# A nanobody on the loops and strands of a PilZ domain

A phenylalanine in a loop, a few positions past a tyrosine, was the landmark of this site on a PilZ domain-containing protein from Desulfobotulus. The binder was a 122-residue nanobody. Every structure and every verdict on binding here was computed, and none was measured.

Target: MIRENRKWPRVYFSAKDEVAGEIRIKEELIFSARVLNISEGGLALSLETEPETSFKRGDRFQLKALKGKEMLVLTAPAVMEVRWVTVYEGFKKTGLGCAFLYMIPPDRNRIRRFMEKC

Starting nanobody: QVQLAESGGGLVQAGGSLRLSCAASGRNFILYDIGWFRQAPGKERDFVAGIGDSGSKTYYADSVKGRFTITRDNYKNTLYLQMDSLKPEDTAVYYCKGFVSDLDDGGNKFVWGQGTLVTVSS

This is the structural model for those sequences.
Amino acid sequence: MIRENRKWPRVYFSAKDEVAGEIRIKEELIFSARVLNISEGGLALSLETEPETSFKRGDRFQLKALKGKEMLVLTAPAVMEVRWVTVYEGFKKTGLGCAFLYMIPPDRNRIRRFMEKC
Amino acid sequence: QVQLAESGGGLVQAGGSLRLSCAASGRNFILYDIGWFRQAPGKERDFVAGIGDSGSKTYYADSVKGRFTITRDNYKNTLYLQMDSLKPEDTAVYYCKGFVSDLDDGGNKFVWGQGTLVTVSS
């Protein structure tokens, strides 16, 4: 049994920070989503969606890049899994909490440095 | 730890106006989208109006478009709802609801206020 000894530090962004992630959901579907916060273990996203659009826990996406003050393009897309979904009634928005399931070690280091510069 | 507190409710005649306020308080939080919901007696809470954290995007239920105006003051962490041309069917308890990141707990969550009663008499 693997025991986690501590939580990853987390960086939070406001709208003024303009932090976004390039996300791949399916074969050819690539979109940009606002990043609300990020840690080495995952991130939270906000998506503009139609009311009928649904996402669920267990859905998997790939993170291809992060855009902040600079663009960070991952060497290999990281695999993320949705851990929570929140629909913002009336705002046409959906919030997603995602965990990184797979990320090559060099990209994990680049994510950490991205977080430190924020 | 984030708390929302509504104020400005009361009794008003049909055709009148009220201005509701919702103040956010606490330490180490970011207030993202925030809005107003209302619950009439015997009914579920319905969305009324919302505003994004930049203040540039606003959203309104069809039943209140053109009559209600939502604004926010991010310096004061306060949300306002100007309600004009009030109708008896606007009678409800009005709640503010915010989407927050709690920097101390590291989580994202919705926070509700306790509500303020608006009664519109004919």
């Amino acid at each position: 049994m693997i025991r986690e000894n501590r939580k990853w530090p987390r960086v939070y962004f406001s709208a003024k920070d303009e932090v976004a992630g390039e996300i791949r959901i399916k074969e050819e579907l690539i979109f940009s989503a606002r990043v609300l916060n990020i840690s080495e273990g995952g991130l939270a996203l906000s998506l503009e969606t139609e009311p009928e659009t649904s996402f669920k826990r267990g859905d998997r996406f790939q993170l291809k890049a992060l855009k902040g003050k600079e663009m960070l393009v991952l060497t290999a897309p990281a695999v993320m899994e949705v851990r929570w979904v929140t629909v913002y009634e009336g705002f046409k928005k959906t919030g997603l909490g995602c965990a990184f399931l797979y990320m090559i070690p060099p990209d994990r280091n680049r994510i950490r440095r991205f977080m430190e510069k924020c | 730890q984030v708390q929302l507190a509504e104020s400005g409710g009361g009794l008003v005649q049909a055709g009148g106006s009220l201005r509701l306020s919702c103040a956010a308080s606490g330490r180490n939080f970011i207030l993202y989208d925030i809005g107003w919901f209302r619950q009439a007696p015997g009914k579920e809470r319905d969305f009324v109006a919302g505003i994004g954290d930049s203040g540039s995007k606003t959203y309104y239920a069809d039943s209140v478009k053109g009559r209600f105006t939502i604004t926010r003051d991010n310096y004061k962490n306060t949300l306002y709802l100007q309600m004009d041309s009030l109708k008896p069917e606007d009678t409800a308890v009005y709640y503010c609801k915010g989407f927050v990141s709690d920097l101390d707990d590291g989580g994202n969550k919705f926070v509700w206020g306790q509500g303020t009663l608006v009664t519109v008499s004919s």

Numbering runs sequentially along each chain, not by an antibody scheme. Initially, nanobody Asp33, Phe47, Tyr59 and Phe99 gathered around that loop's Tyr88 and Phe91, while CDR2 formed salt bridges to target Arg34 and Glu48. Each variant was built on the best design so far, the incumbent, and compared with it.

## Around the target's aromatic loop

Ile34Glu with Phe99Met was predicted to weaken binding. In CDR1, Ile34 had grazed target Phe91, and in CDR3, Phe99 had rested against target Leu36 and Tyr88. The variant could not be placed reliably, so both the new charge and the missing ring remained suspects.

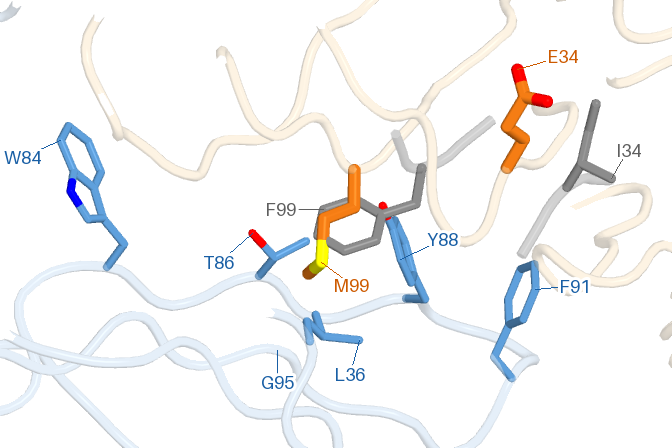
Phe99Met and Ile34Glu near target Leu36, Tyr88 and Phe91, with old side chains gray, new ones orange and target residues blue. In every panel, a dashed line is a polar contact in that particular model; some don't hold up in repeat predictions, and the text doesn't count them.

With Val100Leu in CDR3, the modelled interaction got stronger. Valine had made no consistent contact and leucine only brushed target Tyr88, but the pose shifted. Nanobody Leu31 settled on target Tyr12 and Ser14, and Phe99 reached target Phe91. Meanwhile nanobody Ile30 left target Tyr12, and Tyr32 gave up its hydrogen bonds to the target backbone. The benefit probably came from this reseating, and the variant became the incumbent.

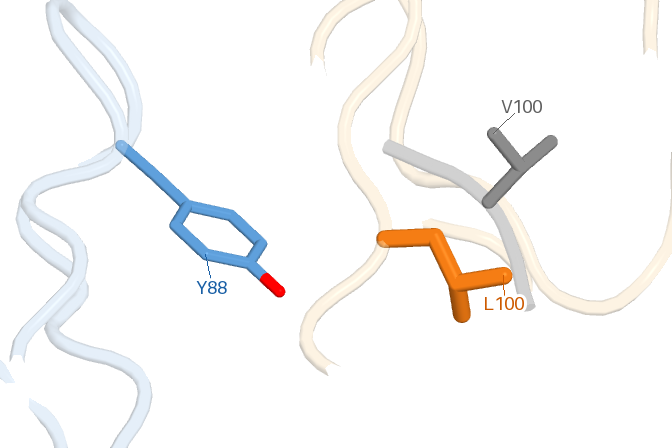
Val100Leu beside target Tyr88.

Asp33Glu in CDR1 had a negative predicted effect. The aspartate had lain against target Tyr88 and Phe91 while pairing with Lys93. Glutamate kept all that and added a salt bridge to target Arg34, but nanobody Ser101 lost its backbone hydrogen bond to target Tyr88. The longer side chain may have fitted less comfortably despite the extra charge pair.

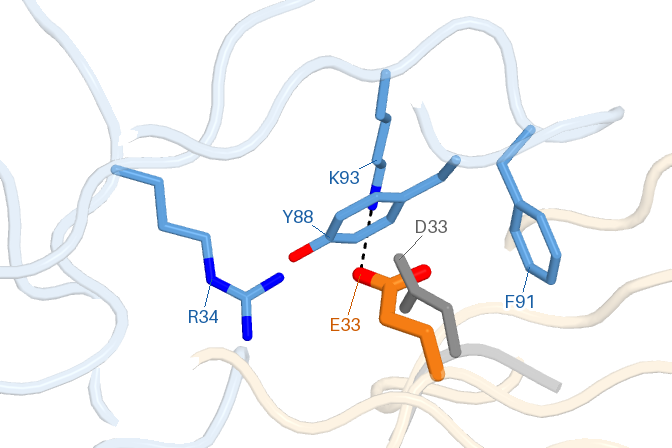
Asp33Glu among target Arg34, Tyr88, Phe91 and Lys93.

## The CDR3 tip and the Phe91 contact

Leu103Ala with Gly106Leu, both in CDR3, left predicted binding about the same, and the incumbent stayed. Leu103 had lain on target Arg10 and Gly97, its backbone bonded to Trp84. Alanine touched target Leu43 and Gly97 instead, while position 106 went from skimming target Trp84 to contacting Glu4. Losses and gains may have cancelled.

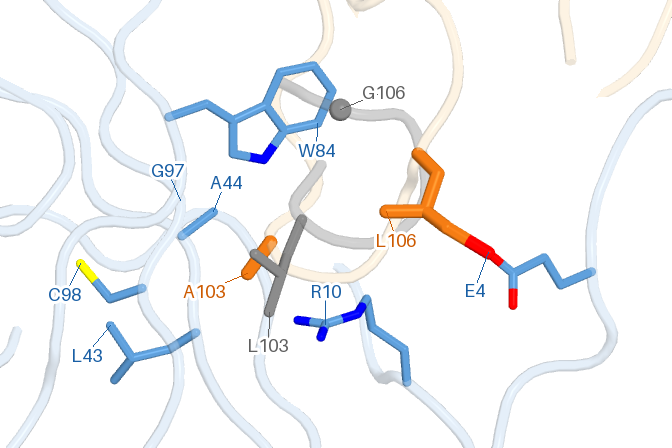
Leu103Ala and Gly106Leu with target Glu4, Arg10, Leu43, Trp84 and Gly97.

The variant carrying Gly50Phe and Phe99Ala ranked far lower and yielded no trustworthy pose. CDR2's Gly50 had sat at the edge of target Phe91, and Phe99 had engaged both Tyr88 and Phe91. Crowding at the first position or a cavity at the second could have been responsible.

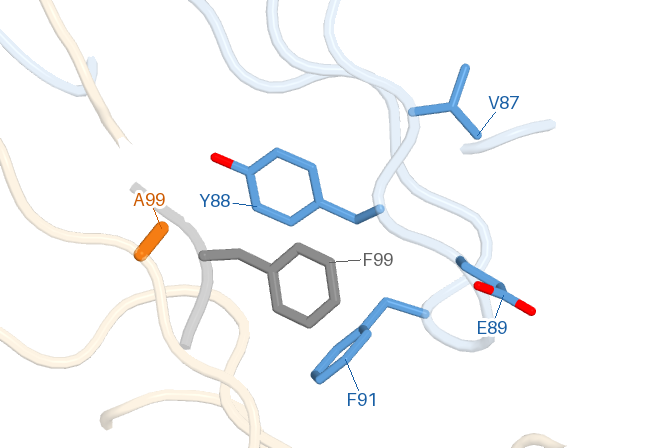
Phe99Ala, laid onto the earlier design's pose, near target Tyr88 and Phe91.

Leu103Tyr made no appreciable difference to predicted binding and was not kept. The ring retained leucine's contacts, spread across target Gly41 to Ala44 and Cys98, and hydrogen-bonded to Ser39. Nanobody Asp105 gained a salt bridge to target Arg6, while Ser101 lost its backbone bond to target Tyr88. There was evidently room for a ring, but no net reward.

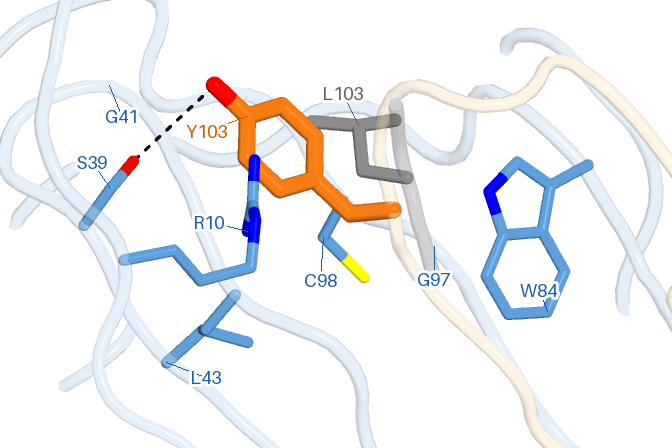
Leu103Tyr with target Arg10, Ser39, Gly41, Leu43 and Cys98.

Together, Ile34Thr, Lys97Asn and Phe99Gly were predicted to diminish binding sharply. No dependable pose emerged. Ile34 had been marginal to the interface and CDR3's Lys97 had no stable target partner, so removing the ring from target Tyr88 and Phe91 was the likeliest cause, though it was not isolated.

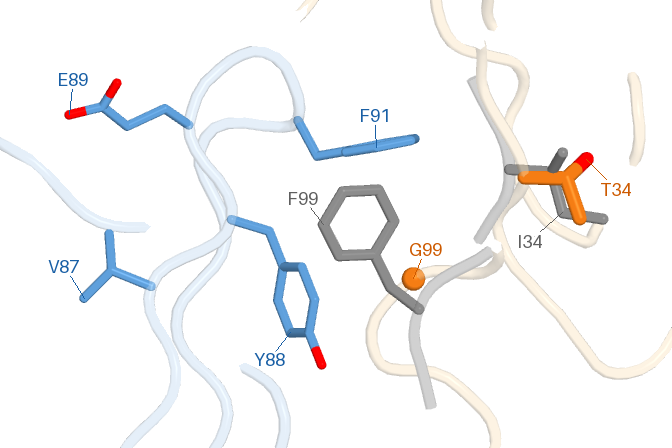
Phe99Gly and Ile34Thr near target Tyr88 and Phe91.

## Charged positions in CDR2 and CDR3

Ser54Asp with Lys109Ala was predicted to boost binding, and both mutations were carried forward. In CDR2, serine's glancing touch on target Ala15 became proper packing with aspartate. CDR3 position 109 had no persistent contact either way. Both changes made the nanobody more negative, which plausibly suited a site rich in arginine and lysine.

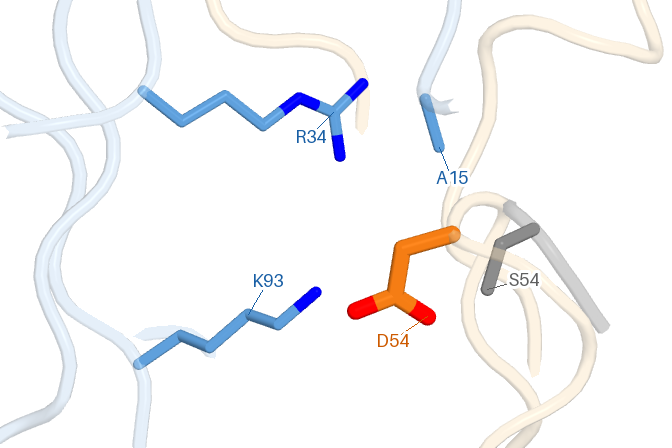
Ser54Asp near target Ala15, Arg34 and Lys93.

For Ile34Val, Asp53Ile and Asp102Trp combined, the predicted effect was strongly negative, and the complex could not be modelled with confidence. CDR2's Asp53 had paired with target Arg34 and hydrogen-bonded to the Ala15 backbone. CDR3's Asp102 had paired with target Arg6 and Arg10 and hydrogen-bonded to Tyr12. Hydrophobic replacements cannot form those salt bridges, which probably mattered more than trimming Ile34 beside target Phe91.

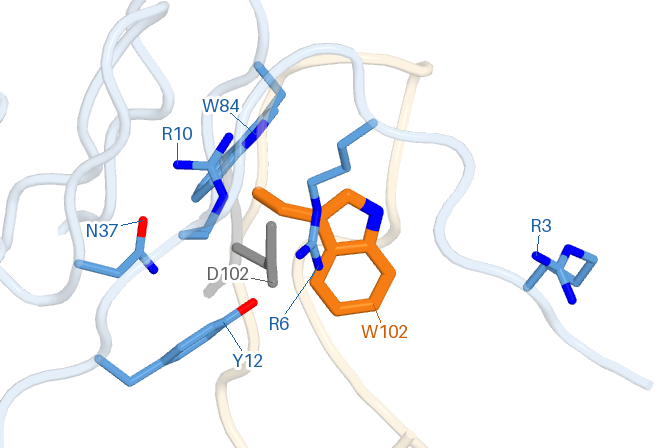
Asp102Trp with target Arg6, Arg10 and Tyr12.

The modelled interaction got weaker with Asp33Ile, Asp54Tyr and Leu103Met. Ile33 still met the target's aromatic pair but could not form the bridge to Lys93. Position 54 traded target Ala15 for packing and a hydrogen bond at Lys16. Position 103 moved from target Arg10, Ile38 and Leu43 to Gly42, Gly97 and Cys98, its backbone bond switching from Asn37 to Trp84. Losing the acids was a plausible cost, but the mutations could not be separated.

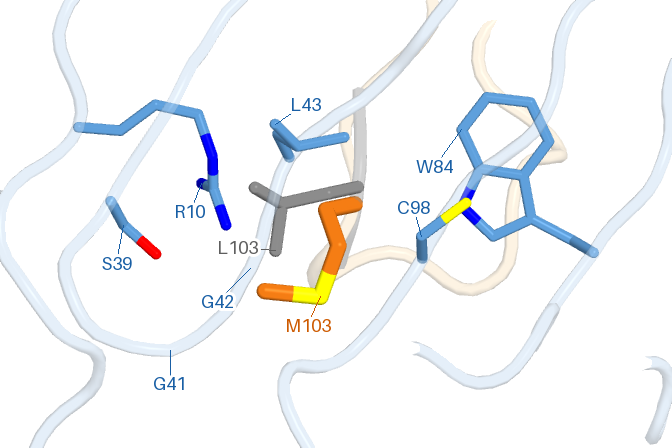
Leu103Met with target Arg10, Gly42, Leu43, Trp84 and Cys98.

A variant with Ser56Asp, Ser101Asp and Ala109Lys ranked lower. Neither CDR2 position 56 nor position 109 held a target contact before or after. CDR3's Ser101 had hydrogen-bonded to target Asn37 and Tyr88. Aspartate kept part of that network and added packing on target Leu36 and Trp84, but lost the backbone bond to Tyr88. A carboxylate may have been ill suited to these hydrophobic neighbours, although the restored lysine could also have contributed.

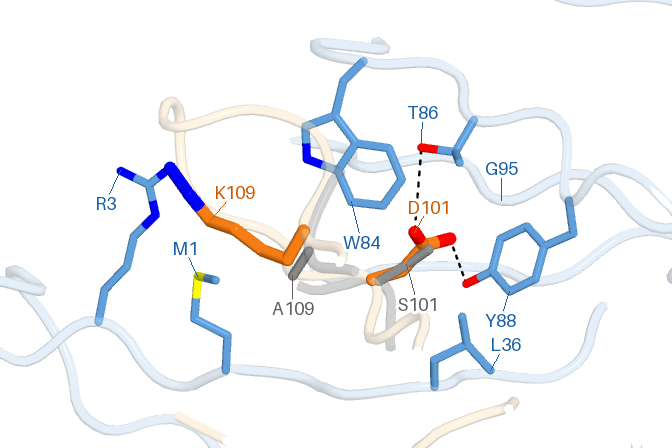
Ser101Asp and Ala109Lys with target Leu36, Trp84, Thr86 and Tyr88.

## The Thr86 edge and neighbouring loops

Phe110Gln in CDR3 was predicted to be essentially neutral, so the incumbent stood. The phenylalanine no longer had a regular target partner in this pose, and glutamine only just reached target Thr86.

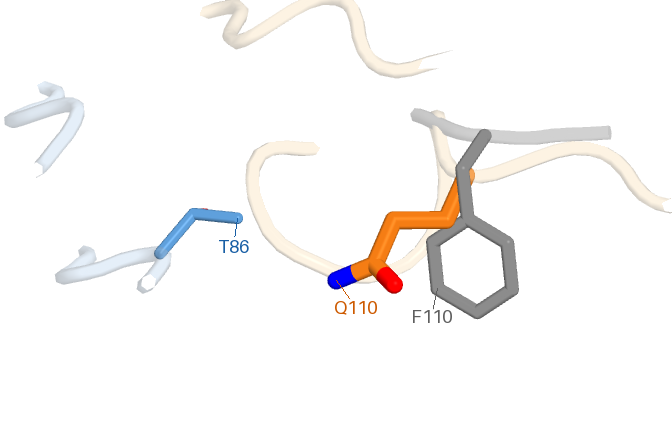
Phe110Gln beside target Thr86.

Gly50Leu with Tyr59Trp, both in CDR2, was predicted to weaken binding greatly. Gly50 had bordered target Phe91 and Tyr59 had pressed against it. With both enlarged, no reliable pose was found, perhaps because the target's ring no longer had room.

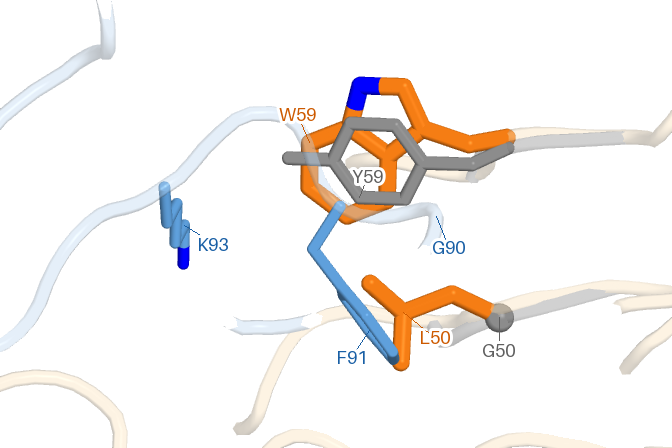
Tyr59Trp and Gly50Leu, laid onto the earlier design's pose, near target Gly90, Phe91 and Lys93.

The predicted effect of Ile30Asp, Leu103Ile and Phe110Gln was positive, and this variant took over as incumbent. CDR1 position 30, previously out of contact, now brushed target Ser14, and Gln110 packed on target Thr86. Ile103 kept leucine's contacts with target Arg10, Ile38 and Leu43 and the backbone bond to Asn37, while adding packing on Asn37, Ser39 and Gly42. Since Phe110Gln alone had been neutral, the branched side chain's fit or the added acid probably helped, though neither was tested alone.

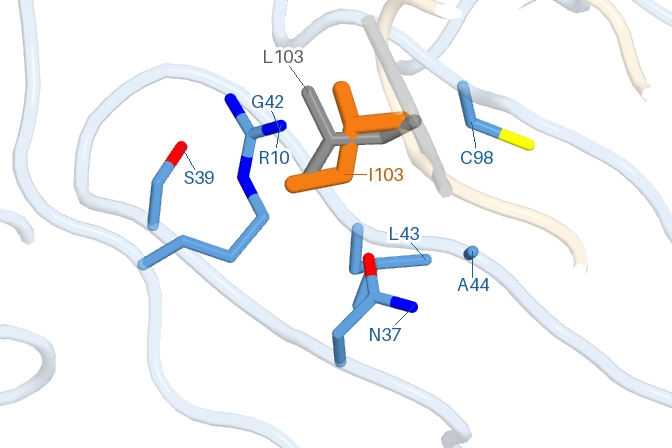
Leu103Ile with target Arg10, Asn37, Ser39, Gly42 and Leu43.

## CDR3 along Tyr88 and Trp84

Phe99Leu on its own ranked far lower. Leucine still touched target Tyr88 and Phe91, nanobody Ser101 stopped packing on that tyrosine, and Ile103 gained a backbone bond to target Trp84. These modest changes hardly explained so large a drop. Presumably a flat aromatic ring fitted against the target's rings in a way leucine could not.

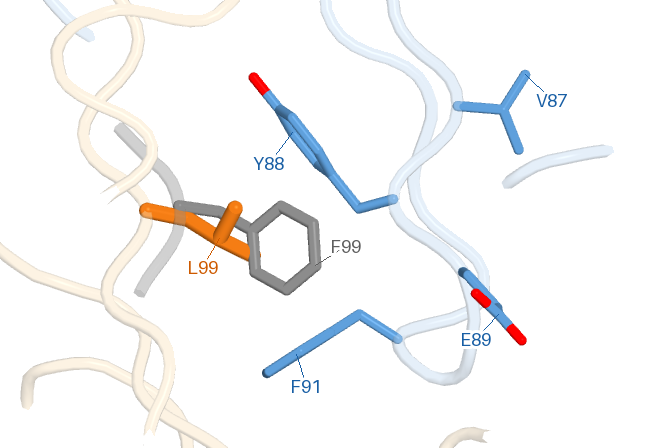
Phe99Leu beside target Tyr88 and Phe91.

When Phe99Leu was paired with Ser101Tyr, the modelled interaction was again much weaker than the incumbent's. Leu99 now missed target Phe91. Tyr101 spread over target Leu36, Trp84, Thr86 and Gly95 but lacked serine's hydrogen bonds to Tyr88, and nanobody Lys57 lost its salt bridge to target Glu48. A ring at 101 did not make up for the one removed at 99.

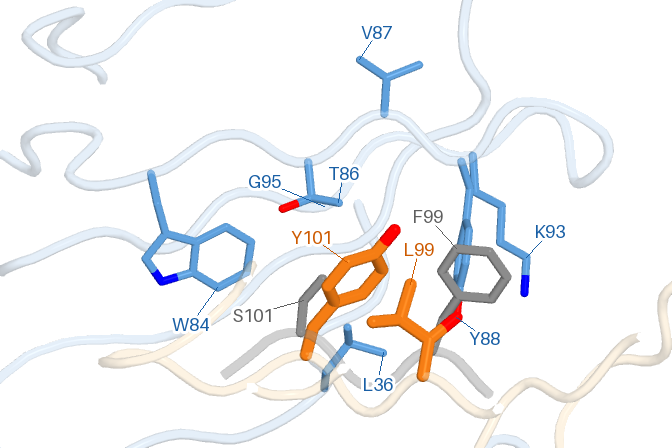
Ser101Tyr and Phe99Leu with target Leu36, Trp84, Thr86 and Tyr88.

Asp105Pro with Gly106Ser was predicted to diminish binding. Proline packed on target Trp84, which aspartate had only skimmed along with Arg3, while serine lost glycine's light contact with Trp84 and Thr86. Nanobody Leu100 came off target Tyr12, Ser101 stopped packing on target Tyr88, and Asp104 lost its backbone bond to target Trp84. Restricting the backbone may have distorted CDR3.

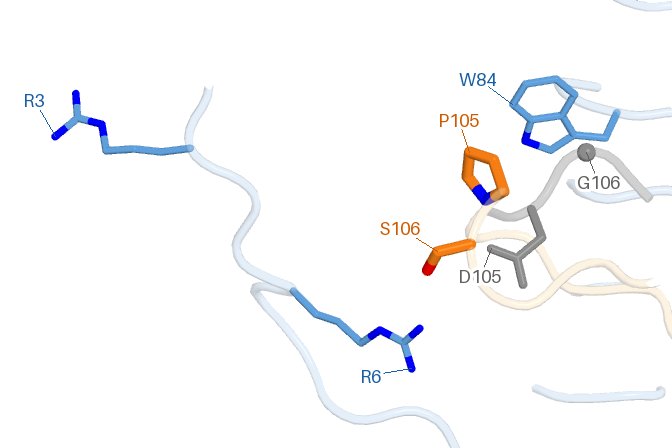
Asp105Pro and Gly106Ser near target Arg3, Arg6 and Trp84.

## What the target wants

The best design carried Ile30Asp, Ser54Asp, Val100Leu, Leu103Ile, Lys109Ala and Phe110Gln. It ranked far higher than the start, with a confidently predicted interface.

Final nanobody: QVQLAESGGGLVQAGGSLRLSCAASGRNFDLYDIGWFRQAPGKERDFVAGIGDDGSKTYYADSVKGRFTITRDNYKNTLYLQMDSLKPEDTAVYYCKGFLSDIDDGGNAQVWGQGTLVTVSS

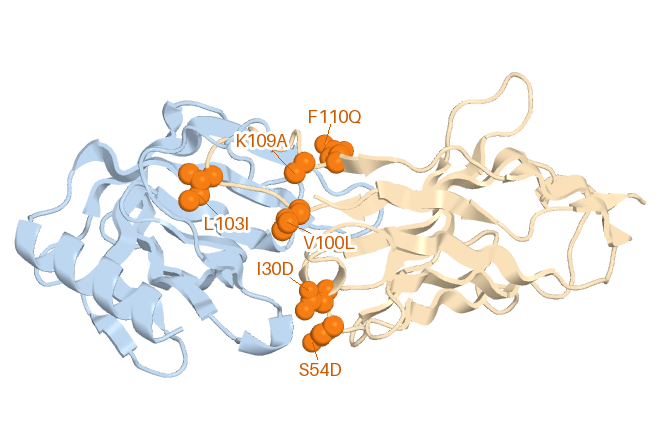
The final complex, with the target pale blue, the nanobody pale orange and side chains that differ from the start as orange spheres.

The predictions favored a close aromatic fit around target Tyr88 and Phe91, above all from nanobody Phe99, supported by Phe47 and Tyr59 and with glycine left at 50. They favored nanobody aspartates facing the target's basic residues: Asp33 at Lys93, Asp53 at Arg34, Asp102 at Arg6 and Arg10, and Asp104 at Arg10. In CDR3, the preferred design had leucine at 100, a small hydrogen-bonding serine at 101 and isoleucine at 103, a comparatively tolerant position.

The clearest things to avoid were replacing the ring at 99 and lengthening Asp33. On the weaker evidence of combined mutations, the predictions also disfavored swapping the paired acids for hydrophobes, adding bulk beside target Phe91 and stiffening CDR3 at 105 and 106.